Researcher: The target is an SH3 domain-containing protein from Streptosporangiales: MRLALNVRRFAVAAAAVTATAGLLPITATAAQAAPAGPVPASAHAAQRLDFRAPGIIIWSEPRKGSVRRGLGYPGQGFESDKVEKHAYYMCDNGLDTEWWYHGRNVGTGVTGWVPACNLTY

The starting nanobody, numbered sequentially like the target, is: QVQLVESGGGLVQPGGSLRLSCAASGFTFSDYDNYWVRQAPGKGPEWLSHMNIKKGTTKYTDSVKGRFTISRDNAKNTLYLQMNSLKPDDTAVYYCVAWRSAPRLLEYWGQGTQVTVSS

Here is the predicted structure of the unmutated complex.
Amino acid sequence: MRLALNVRRFAVAAAAVTATAGLLPITATAAQAAPAGPVPASAHAAQRLDFRAPGIIIWSEPRKGSVRRGLGYPGQGFESDKVEKHAYYMCDNGLDTEWWYHGRNVGTGVTGWVPACNLTY
Amino acid sequence: QVQLVESGGGLVQPGGSLRLSCAASGFTFSDYDNYWVRQAPGKGPEWLSHMNIKKGTTKYTDSVKGRFTISRDNAKNTLYLQMNSLKPDDTAVYYCVAWRSAPRLLEYWGQGTQVTVSS
């Protein structure tokens, strides 16, 4: 199924992801909460997203050529807090979009903008 | 309930042609960006072609440009991939995908259909 493509899919090649975590630190890290819970449809349009490919740029502004705040890699997670229509962006895989997600790379803490075509879930 | 069902795969000789179909139910294909992805044995997925709903444009990766054509019949809620001049390297499982950027990122995949190009 999924490098990161495990939603509403039938018969996609994939491995089940299992996590074995030992302790319960009080940190609100959802990693110990297990990846089993889907995010409900919420008012903030928040999605637990991920980076579609290695080395995805997180931009300071929702346009190509703004400051590169950092990189994202599949498996790190991108927790979005808003989505807006902004500058056209063509992703390397041939997808394009005018929609940009603002959020945070969960693995690194870097915040910024990522075009929708560079994200998945 | 959302479903995408691919069909039209099979065994074909090099130089031959096939037309893949992807029938959608539970949603309207024309409200989504649509594309075809293939996965050959031992390789990662390759995003072949994309139909952008807002621009009405199509795009292809270099490996299939000029040989493959994506199209859609809105009345039948069906996406197509016309594949001409097939080569052994085109052997793969082919998936159709419906994708929407906003307000939530949504991505629906079919089960896939096998295409084998061999003598």
């Amino acid at each position: 199924m999924r490098l990161a493509l495990n939603v509403r899919r039938f018969a996609v090649a994939a491995a089940a992801v299992t996590a074995t975590a030992g302790l319960l630190p009080i940190t609100a890290t959802a990693a110990q909460a297990a990846p089993a819970g889907p995010v409900p449809a919420s008012a903030h349009a928040a999605q637990r997203l991920d980076f579609r490919a290695p080395g995805i740029i997180i931009w300071s502004e929702p346009r190509k050529g703004s400051v590169r705040r950092g990189l994202g890699y599949p498996g790190q997670g991108f927790e979005s807090d808003k989505v807006e229509k902004h500058a056209y962006y063509m992703c390397d895989n041939g997808l394009d979009t005018e929609w940009w997600y603002h959020g945070r790379n969960v693995g690194t803490g870097v915040t910024g903008w990522v075009p929708a075509c560079n994200l998945t879930y | 309930q959302v479903q995408l069902v691919e069909s039209g795969g099979g065994l074909v000789q090099p130089g031959g042609s096939l037309r893949l179909s992807c029938a959608a139910s539970g949603f309207t294909f024309s409200d989504y960006d649509n594309y075809w992805v293939r996965q050959a044995p031992g390789k990662g997925p390759e995003w072949l072609s994309h139909m952008n709903i807002k621009k009405g444009t199509t795009k292809y990766t270099d490996s299939v440009k000029g040989r493959f054509t994506i199209s859609r019949d809105n009345a039948k809620n069906t996406l197509y991939l016309q594949m001409n001049s097939l080569k052994p390297d085109d052997t793969a499982v082919y998936y159709c995908v419906a994708w929407r950027s906003a307000p939530r990122l949504l991505e629906y995949w079919g089960q896939g259909t096998q295409v084998t190009v061999s003598s």

Modeller: Every structure and effect discussed here comes from computational prediction, not measurement.

Researcher: Would you expect S101A with L105I to loosen this binder's hold on the target?

Modeller: No, the predicted hold tightens, and both changes carry forward. In CDR3, Ala101 gives up serine's hydrogen bond to target Thr97 but still rests against target Trp99. Ile105 keeps leucine's packing against target Tyr101, Ala116, Leu119 and Tyr121, and trades Thr120 for Leu49. The pose shifts, and binder Pro103 gains a backbone hydrogen bond to target Tyr101. Isoleucine may suit this hydrophobic patch, but either change could be responsible.

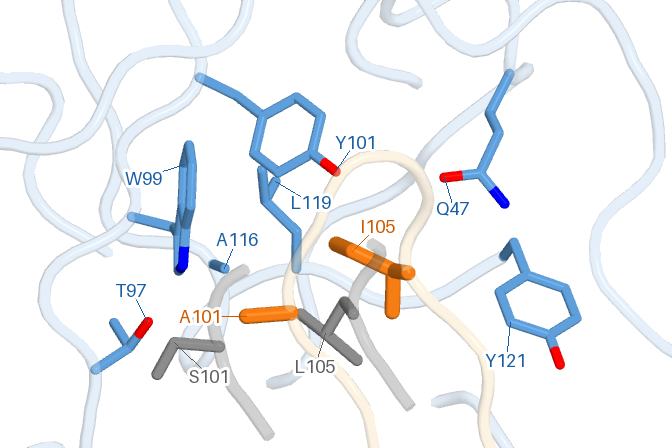
L105I and S101A, old side chains gray and new ones orange, with target residues including Thr97, Trp99 and Tyr101 in blue. Here and below, any dashes link polar atoms that lie close in one sampled model; the text goes by what most predictions agree on, which may be fewer bonds.

Researcher: Give me a call on F29L with Y35R: keep, cut, or indifferent?

Modeller: Keep; predicted binding improves, making this the best design so far. In CDR1, position 29 has no stable target contact with either side chain. Arg35 lies against target Leu95, as tyrosine does, and adds a hydrogen bond to the backbone of target Asn93. As the binder repositions, its Lys59 bonds to the backbone of target Gly94. Arginine's reach to this loop is the likelier explanation, though it is not tested alone.

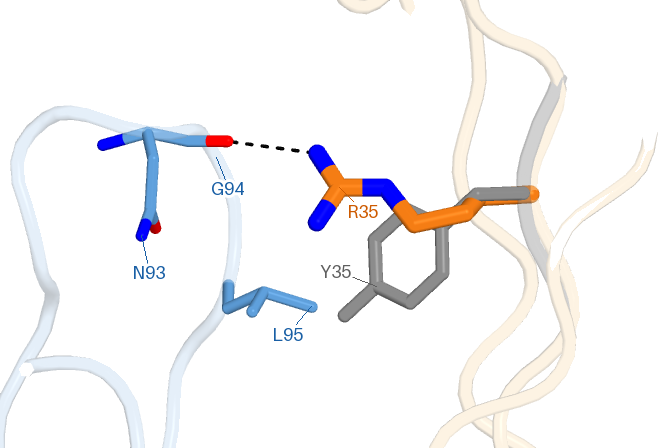
Y35R beside target Asn93, Gly94 and Leu95, with the old binder laid onto the new pose.

Researcher: Classify the R35G and L106T candidate as affinity-enhancing, affinity-reducing, or neutral.

Modeller: Affinity-reducing in the prediction, so neither stays. Without a side chain, binder Gly35 loses both the bond to target Asn93 and the packing on Leu95, which probably explains the decline. Binder position 106 only grazes target Tyr121 either way.

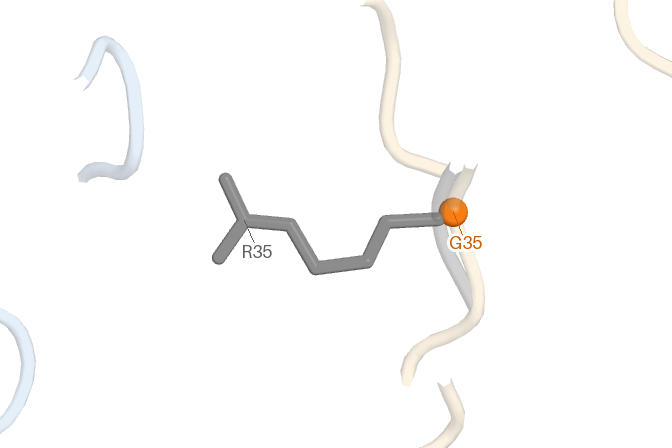
R35G, with no target residue near enough to draw.

Researcher: Would you expect A101Y with R104N to loosen the hold?

Modeller: Yes, the modelled hold loosens, and both are dropped. The new tyrosine adds packing against target Thr97, Ala116 and Cys117, while binder position 104 remains peripheral. But binder Arg35 leaves target Asn93 and Leu95 for Gly94 and Asp96. The bulky ring may push the binder into a less favorable position.

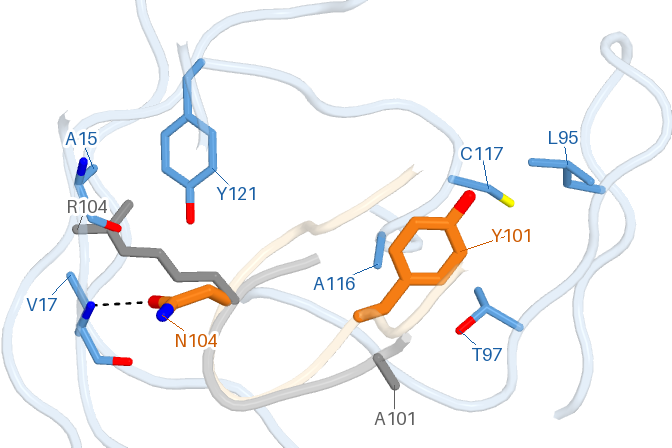
A101Y and R104N, with target residues including Thr97, Ala116, Cys117 and Tyr121.

Researcher: Keep, cut, or indifferent on R35K with Y108Q?

Modeller: Cut; predicted binding worsens sharply. Binder Lys35 retains the positive charge and the contact with target Leu95, but not the bond to Asn93. Binder position 108 has no lasting contact before or after. The shifted pose also loses hydrogen bonds to target Gly94, Asp96 and Tyr121. Charge alone seems a poor substitute for arginine's branched hydrogen-bonding group.

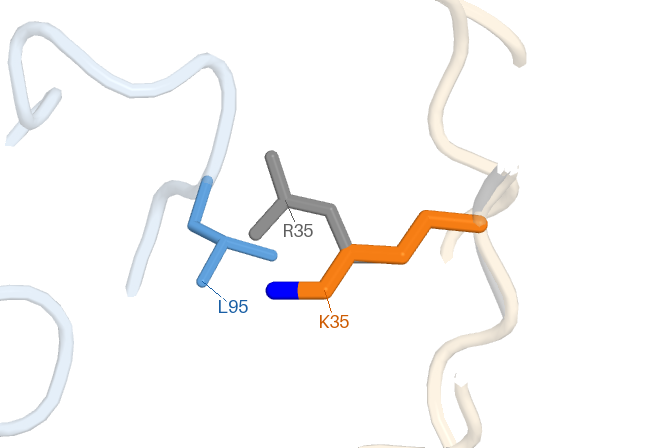
R35K beside target Leu95.

Researcher: How would you classify K55R with E107M?

Modeller: As reducing predicted affinity, so both are discarded. Binder Arg55 stays against target Tyr88 and adds a salt bridge to Glu98. Binder Met107 keeps the backbone bond to target Tyr121 but, being uncharged, loses glutamate's salt bridge to target Arg52. The new charge pair apparently does not make up for the old one.

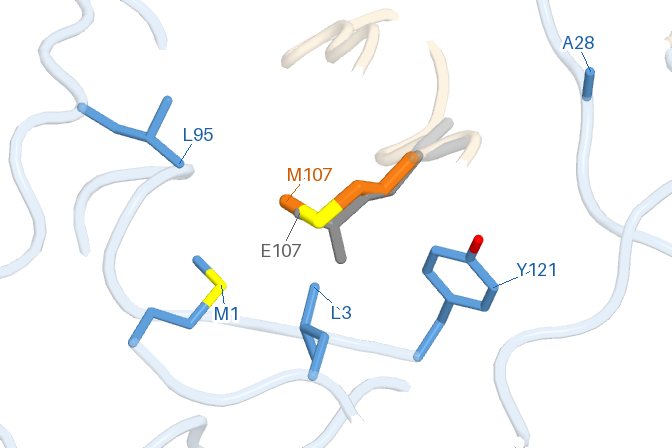
E107M, with target residues including Met1, Leu3 and Tyr121.

Researcher: Would K55G with I105L loosen the hold?

Modeller: No, the predicted hold is about the same, and the best design so far stands. Binder Gly55 loses contact with target Tyr88. Binder Leu105 exchanges target Leu49 for Thr120 and gains a backbone bond to Gln47, while binder Pro103 loses its bond to target Tyr101. Both changes may be mild, or their effects may cancel.

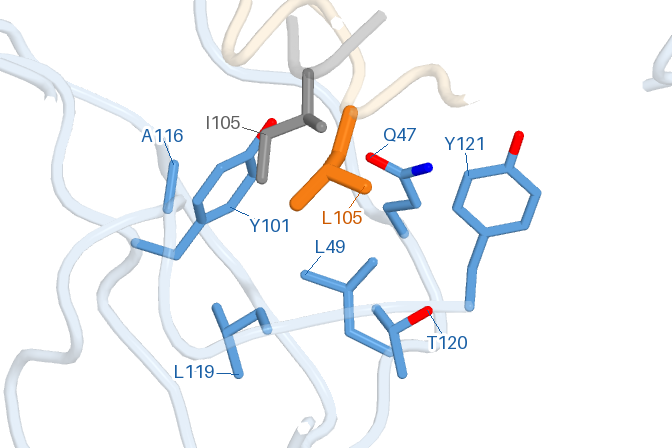
I105L among target residues including Gln47, Leu49, Tyr101 and Thr120.

Researcher: Give me a call on R104K with E107Y.

Modeller: Cut; computed binding is much weaker. Binder Lys104 settles against target Tyr121, where arginine makes only glancing contacts with Gln47 and Tyr101. Binder Tyr107 meets target Leu95 and Thr120, but gives up the Arg52 salt bridge and the Tyr121 backbone bond. The added packing seems unable to replace those polar links.

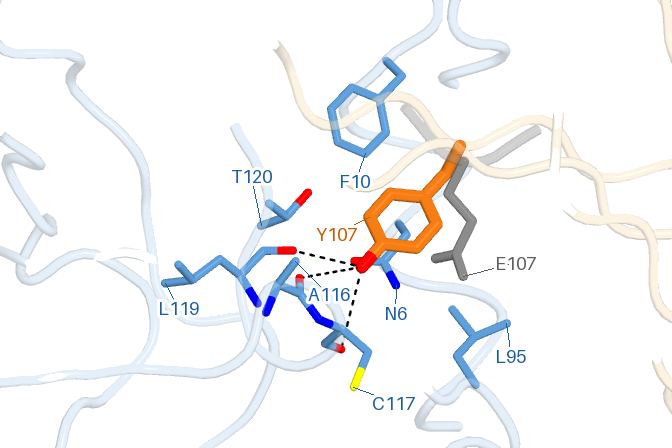
E107Y, with target residues including Leu95, Leu119 and Thr120.

Researcher: Is W99Y with I105L affinity-enhancing, affinity-reducing, or neutral?

Modeller: Strongly affinity-reducing, as modelled, so neither is kept. The binder's Trp99 covers target Leu95, Ala116 and Cys117, whereas the smaller tyrosine only brushes the last two. Binder Leu105 loses target Leu49, and binder Arg35 loses its bond to Asn93. Since I105L also appears in a neutral candidate, the missing indole ring is the likelier cause.

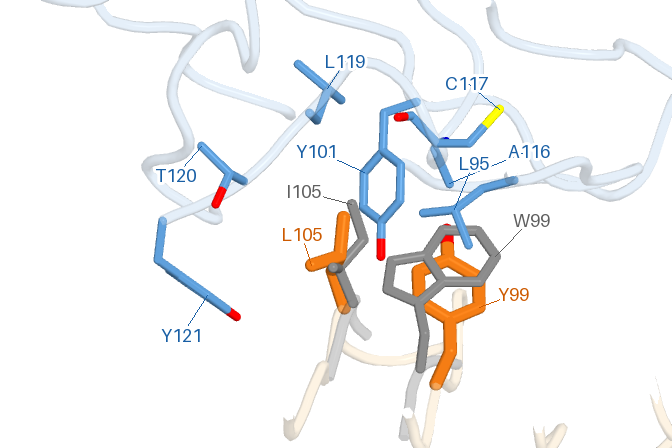
I105L and W99Y, with target residues including Leu95, Tyr101, Ala116 and Cys117.

Researcher: Would you expect P103M with I105F to loosen the hold?

Modeller: Yes, the predicted hold loosens greatly, and both are rejected. Beforehand, binder Pro103 and Ile105 both make backbone bonds to target Tyr101. This candidate cannot be placed reliably, so its contacts offer no explanation. Losing proline's rigidity or crowding the hydrophobic patch are only possibilities.

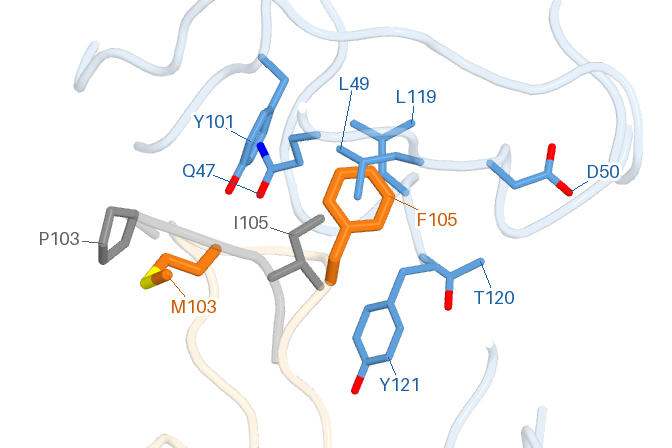
I105F and P103M laid onto the earlier design's pose, near target Gln47, Leu49, Tyr101 and Tyr121.

Researcher: Keep, cut, or indifferent on N52K with P103I?

Modeller: Cut; expected binding falls steeply. In CDR2, Lys52 turns a hydrogen bond with target Asp96 into a salt bridge. However, binder Ile103 loses the backbone bond to target Tyr101, binder Ala101 lets go of target Trp99 and Tyr101, and binder Glu107 loses its bond to Tyr121. Proline may hold CDR3 in the shape its neighbors need.

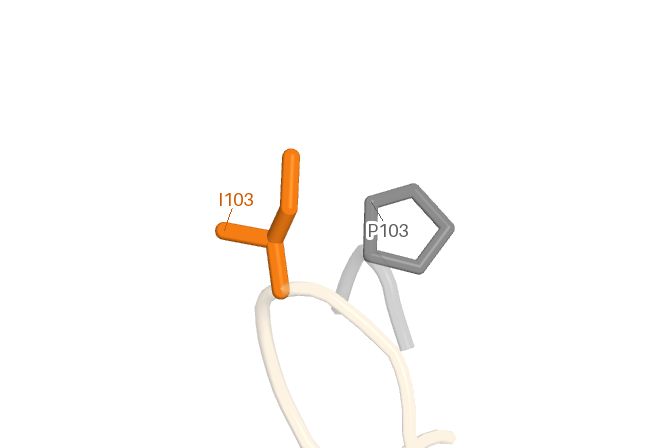
P103I, with no target residue within drawing distance.

Researcher: Classify the K55L and L106Q candidate.

Modeller: Affinity-enhancing in the prediction, so it becomes the best design so far. Binder Leu55 rests on target Tyr88, as lysine does, and binder Gln106 skims target Tyr121, as leucine does. The contacts do not explain the gain. Leucine may suit the aromatic ring, or glutamine a position at the interface's edge.

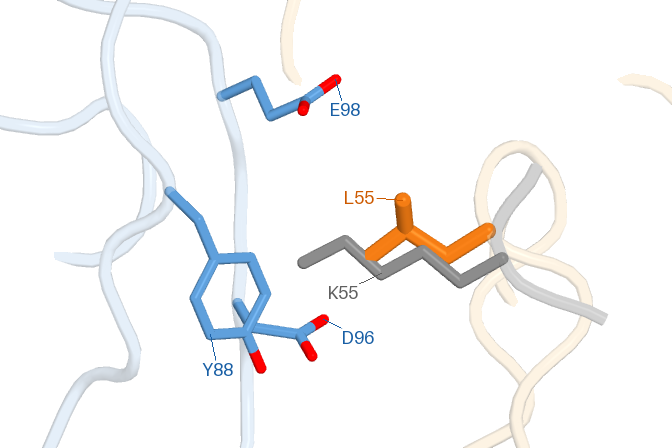
K55L near target Tyr88, Asp96 and Glu98.

Researcher: Would R104K with I105Y loosen the hold?

Modeller: Yes, by a wide margin in the prediction, so neither carries forward. Binder Lys104 largely loses arginine's packing on target Gln47. Binder Tyr105 adds hydrogen bonds to target Gln47, Arg52, Leu119 and Tyr121, yet leaves Ala116, and binder Pro103 loses its backbone bond. The large ring may distort the loop's fit despite the extra bonds.

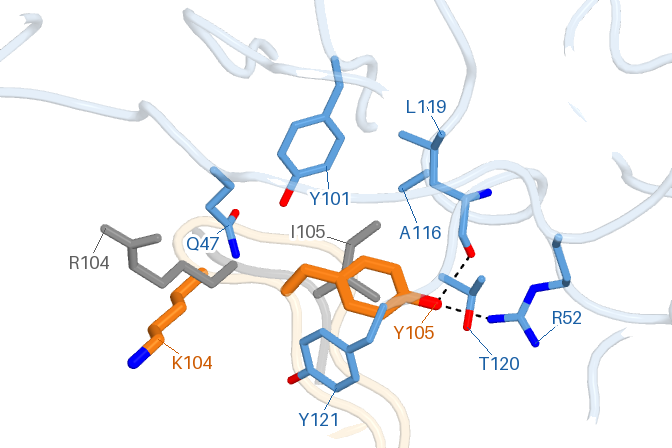
I105Y and R104K, with target residues including Gln47, Arg52, Leu119 and Tyr121.

Researcher: What is your call on K54N with I105N?

Modeller: Cut; modelled binding is far weaker. Binder position 54 hardly reaches target Trp99 in either form. Binder Asn105 bonds to the backbones of target Ala116 and Leu119, but of isoleucine's packing partners it retains only Tyr101. A polar amide probably repays little of the lost hydrophobic contact.

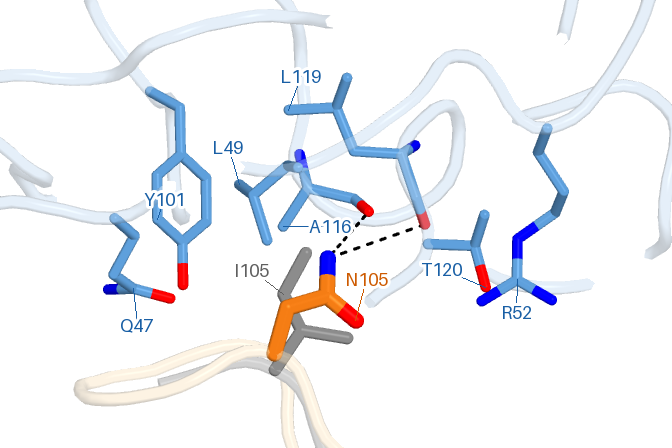
I105N among target residues including Leu49, Tyr101, Ala116 and Leu119.

Researcher: How do you classify R35N with N52Q?

Modeller: As lowering computed affinity, so both are set aside. Binder Gln52 preserves the hydrogen bond to target Asp96. Binder Asn35 loses the bond to target Asn93 and scarcely meets Leu95, suggesting it is too short. In the altered pose, binder His50 and Leu55 also lose their packing on target Leu95 and Tyr88, respectively.

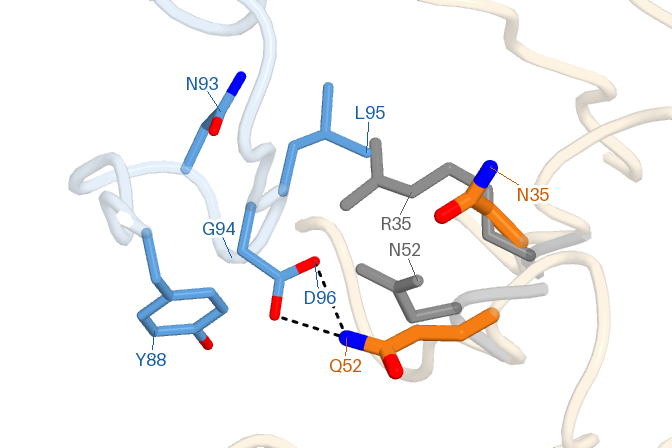
R35N and N52Q near target Tyr88, Asn93, Gly94, Leu95 and Asp96.

Researcher: Would you expect R35Y with I105L to loosen the hold?

Modeller: Yes, the predicted hold is much looser, and neither stays. Both restore starting residues. Binder Tyr35 touches target Leu95 without bonding to Asn93, and framework Trp47 slides from target Asn93 and Gly94 onto Leu95. Binder Leu105 keeps most of the hydrophobic contacts, which points tentatively to position 35.

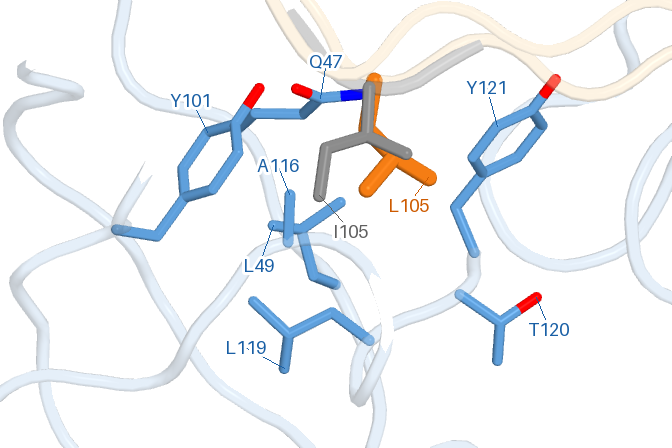
I105L with target residues including Leu49, Tyr101 and Leu119, the old binder laid onto the new pose.

Researcher: Which design is best overall?

Modeller: The one carrying F29L, Y35R, K55L, S101A, L105I and L106Q. Its predicted binding is far better than the starting design's, and its interface is modelled with confidence: QVQLVESGGGLVQPGGSLRLSCAASGFTLSDYDNRWVRQAPGKGPEWLSHMNIKLGTTKYTDSVKGRFTISRDNAKNTLYLQMNSLKPDDTAVYYCVAWRAAPRIQEYWGQGTQVTVSS

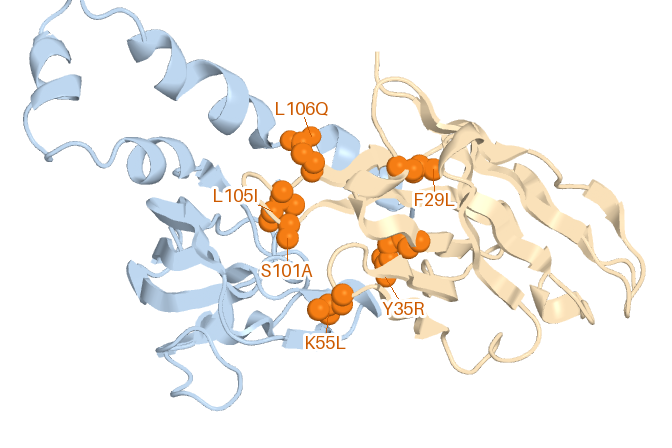
The final complex, target pale blue and binder pale orange, with side chains that differ from the start as orange spheres.

Researcher: What does this target want from a binder?

Modeller: The changes come in pairs, so individual preferences are inferences. In CDR3, the predictions favor isoleucine at 105, or possibly leucine, against the patch formed by target Leu49, Tyr101, Ala116, Leu119 and Tyr121. Around it, they favor a broad tryptophan at binder position 99, a small residue at 101, proline at 103, and glutamate at 107 to pair with target Arg52.

Along the target loop from Asn93 to Asp96, they favor binder Arg35, accompanied by Trp47 and His50 for packing and by Asn52 and Lys59 as polar partners for Asp96. Binder Leu55, against target Tyr88, does well together with Gln106.

They disfavor aromatic or polar residues at binder position 105, a bulky ring at 101, and replacing binder Arg35, Trp99, Pro103 or Glu107. In these predictions, an extra hydrogen bond or salt bridge does not rescue a candidate that gives up those anchors.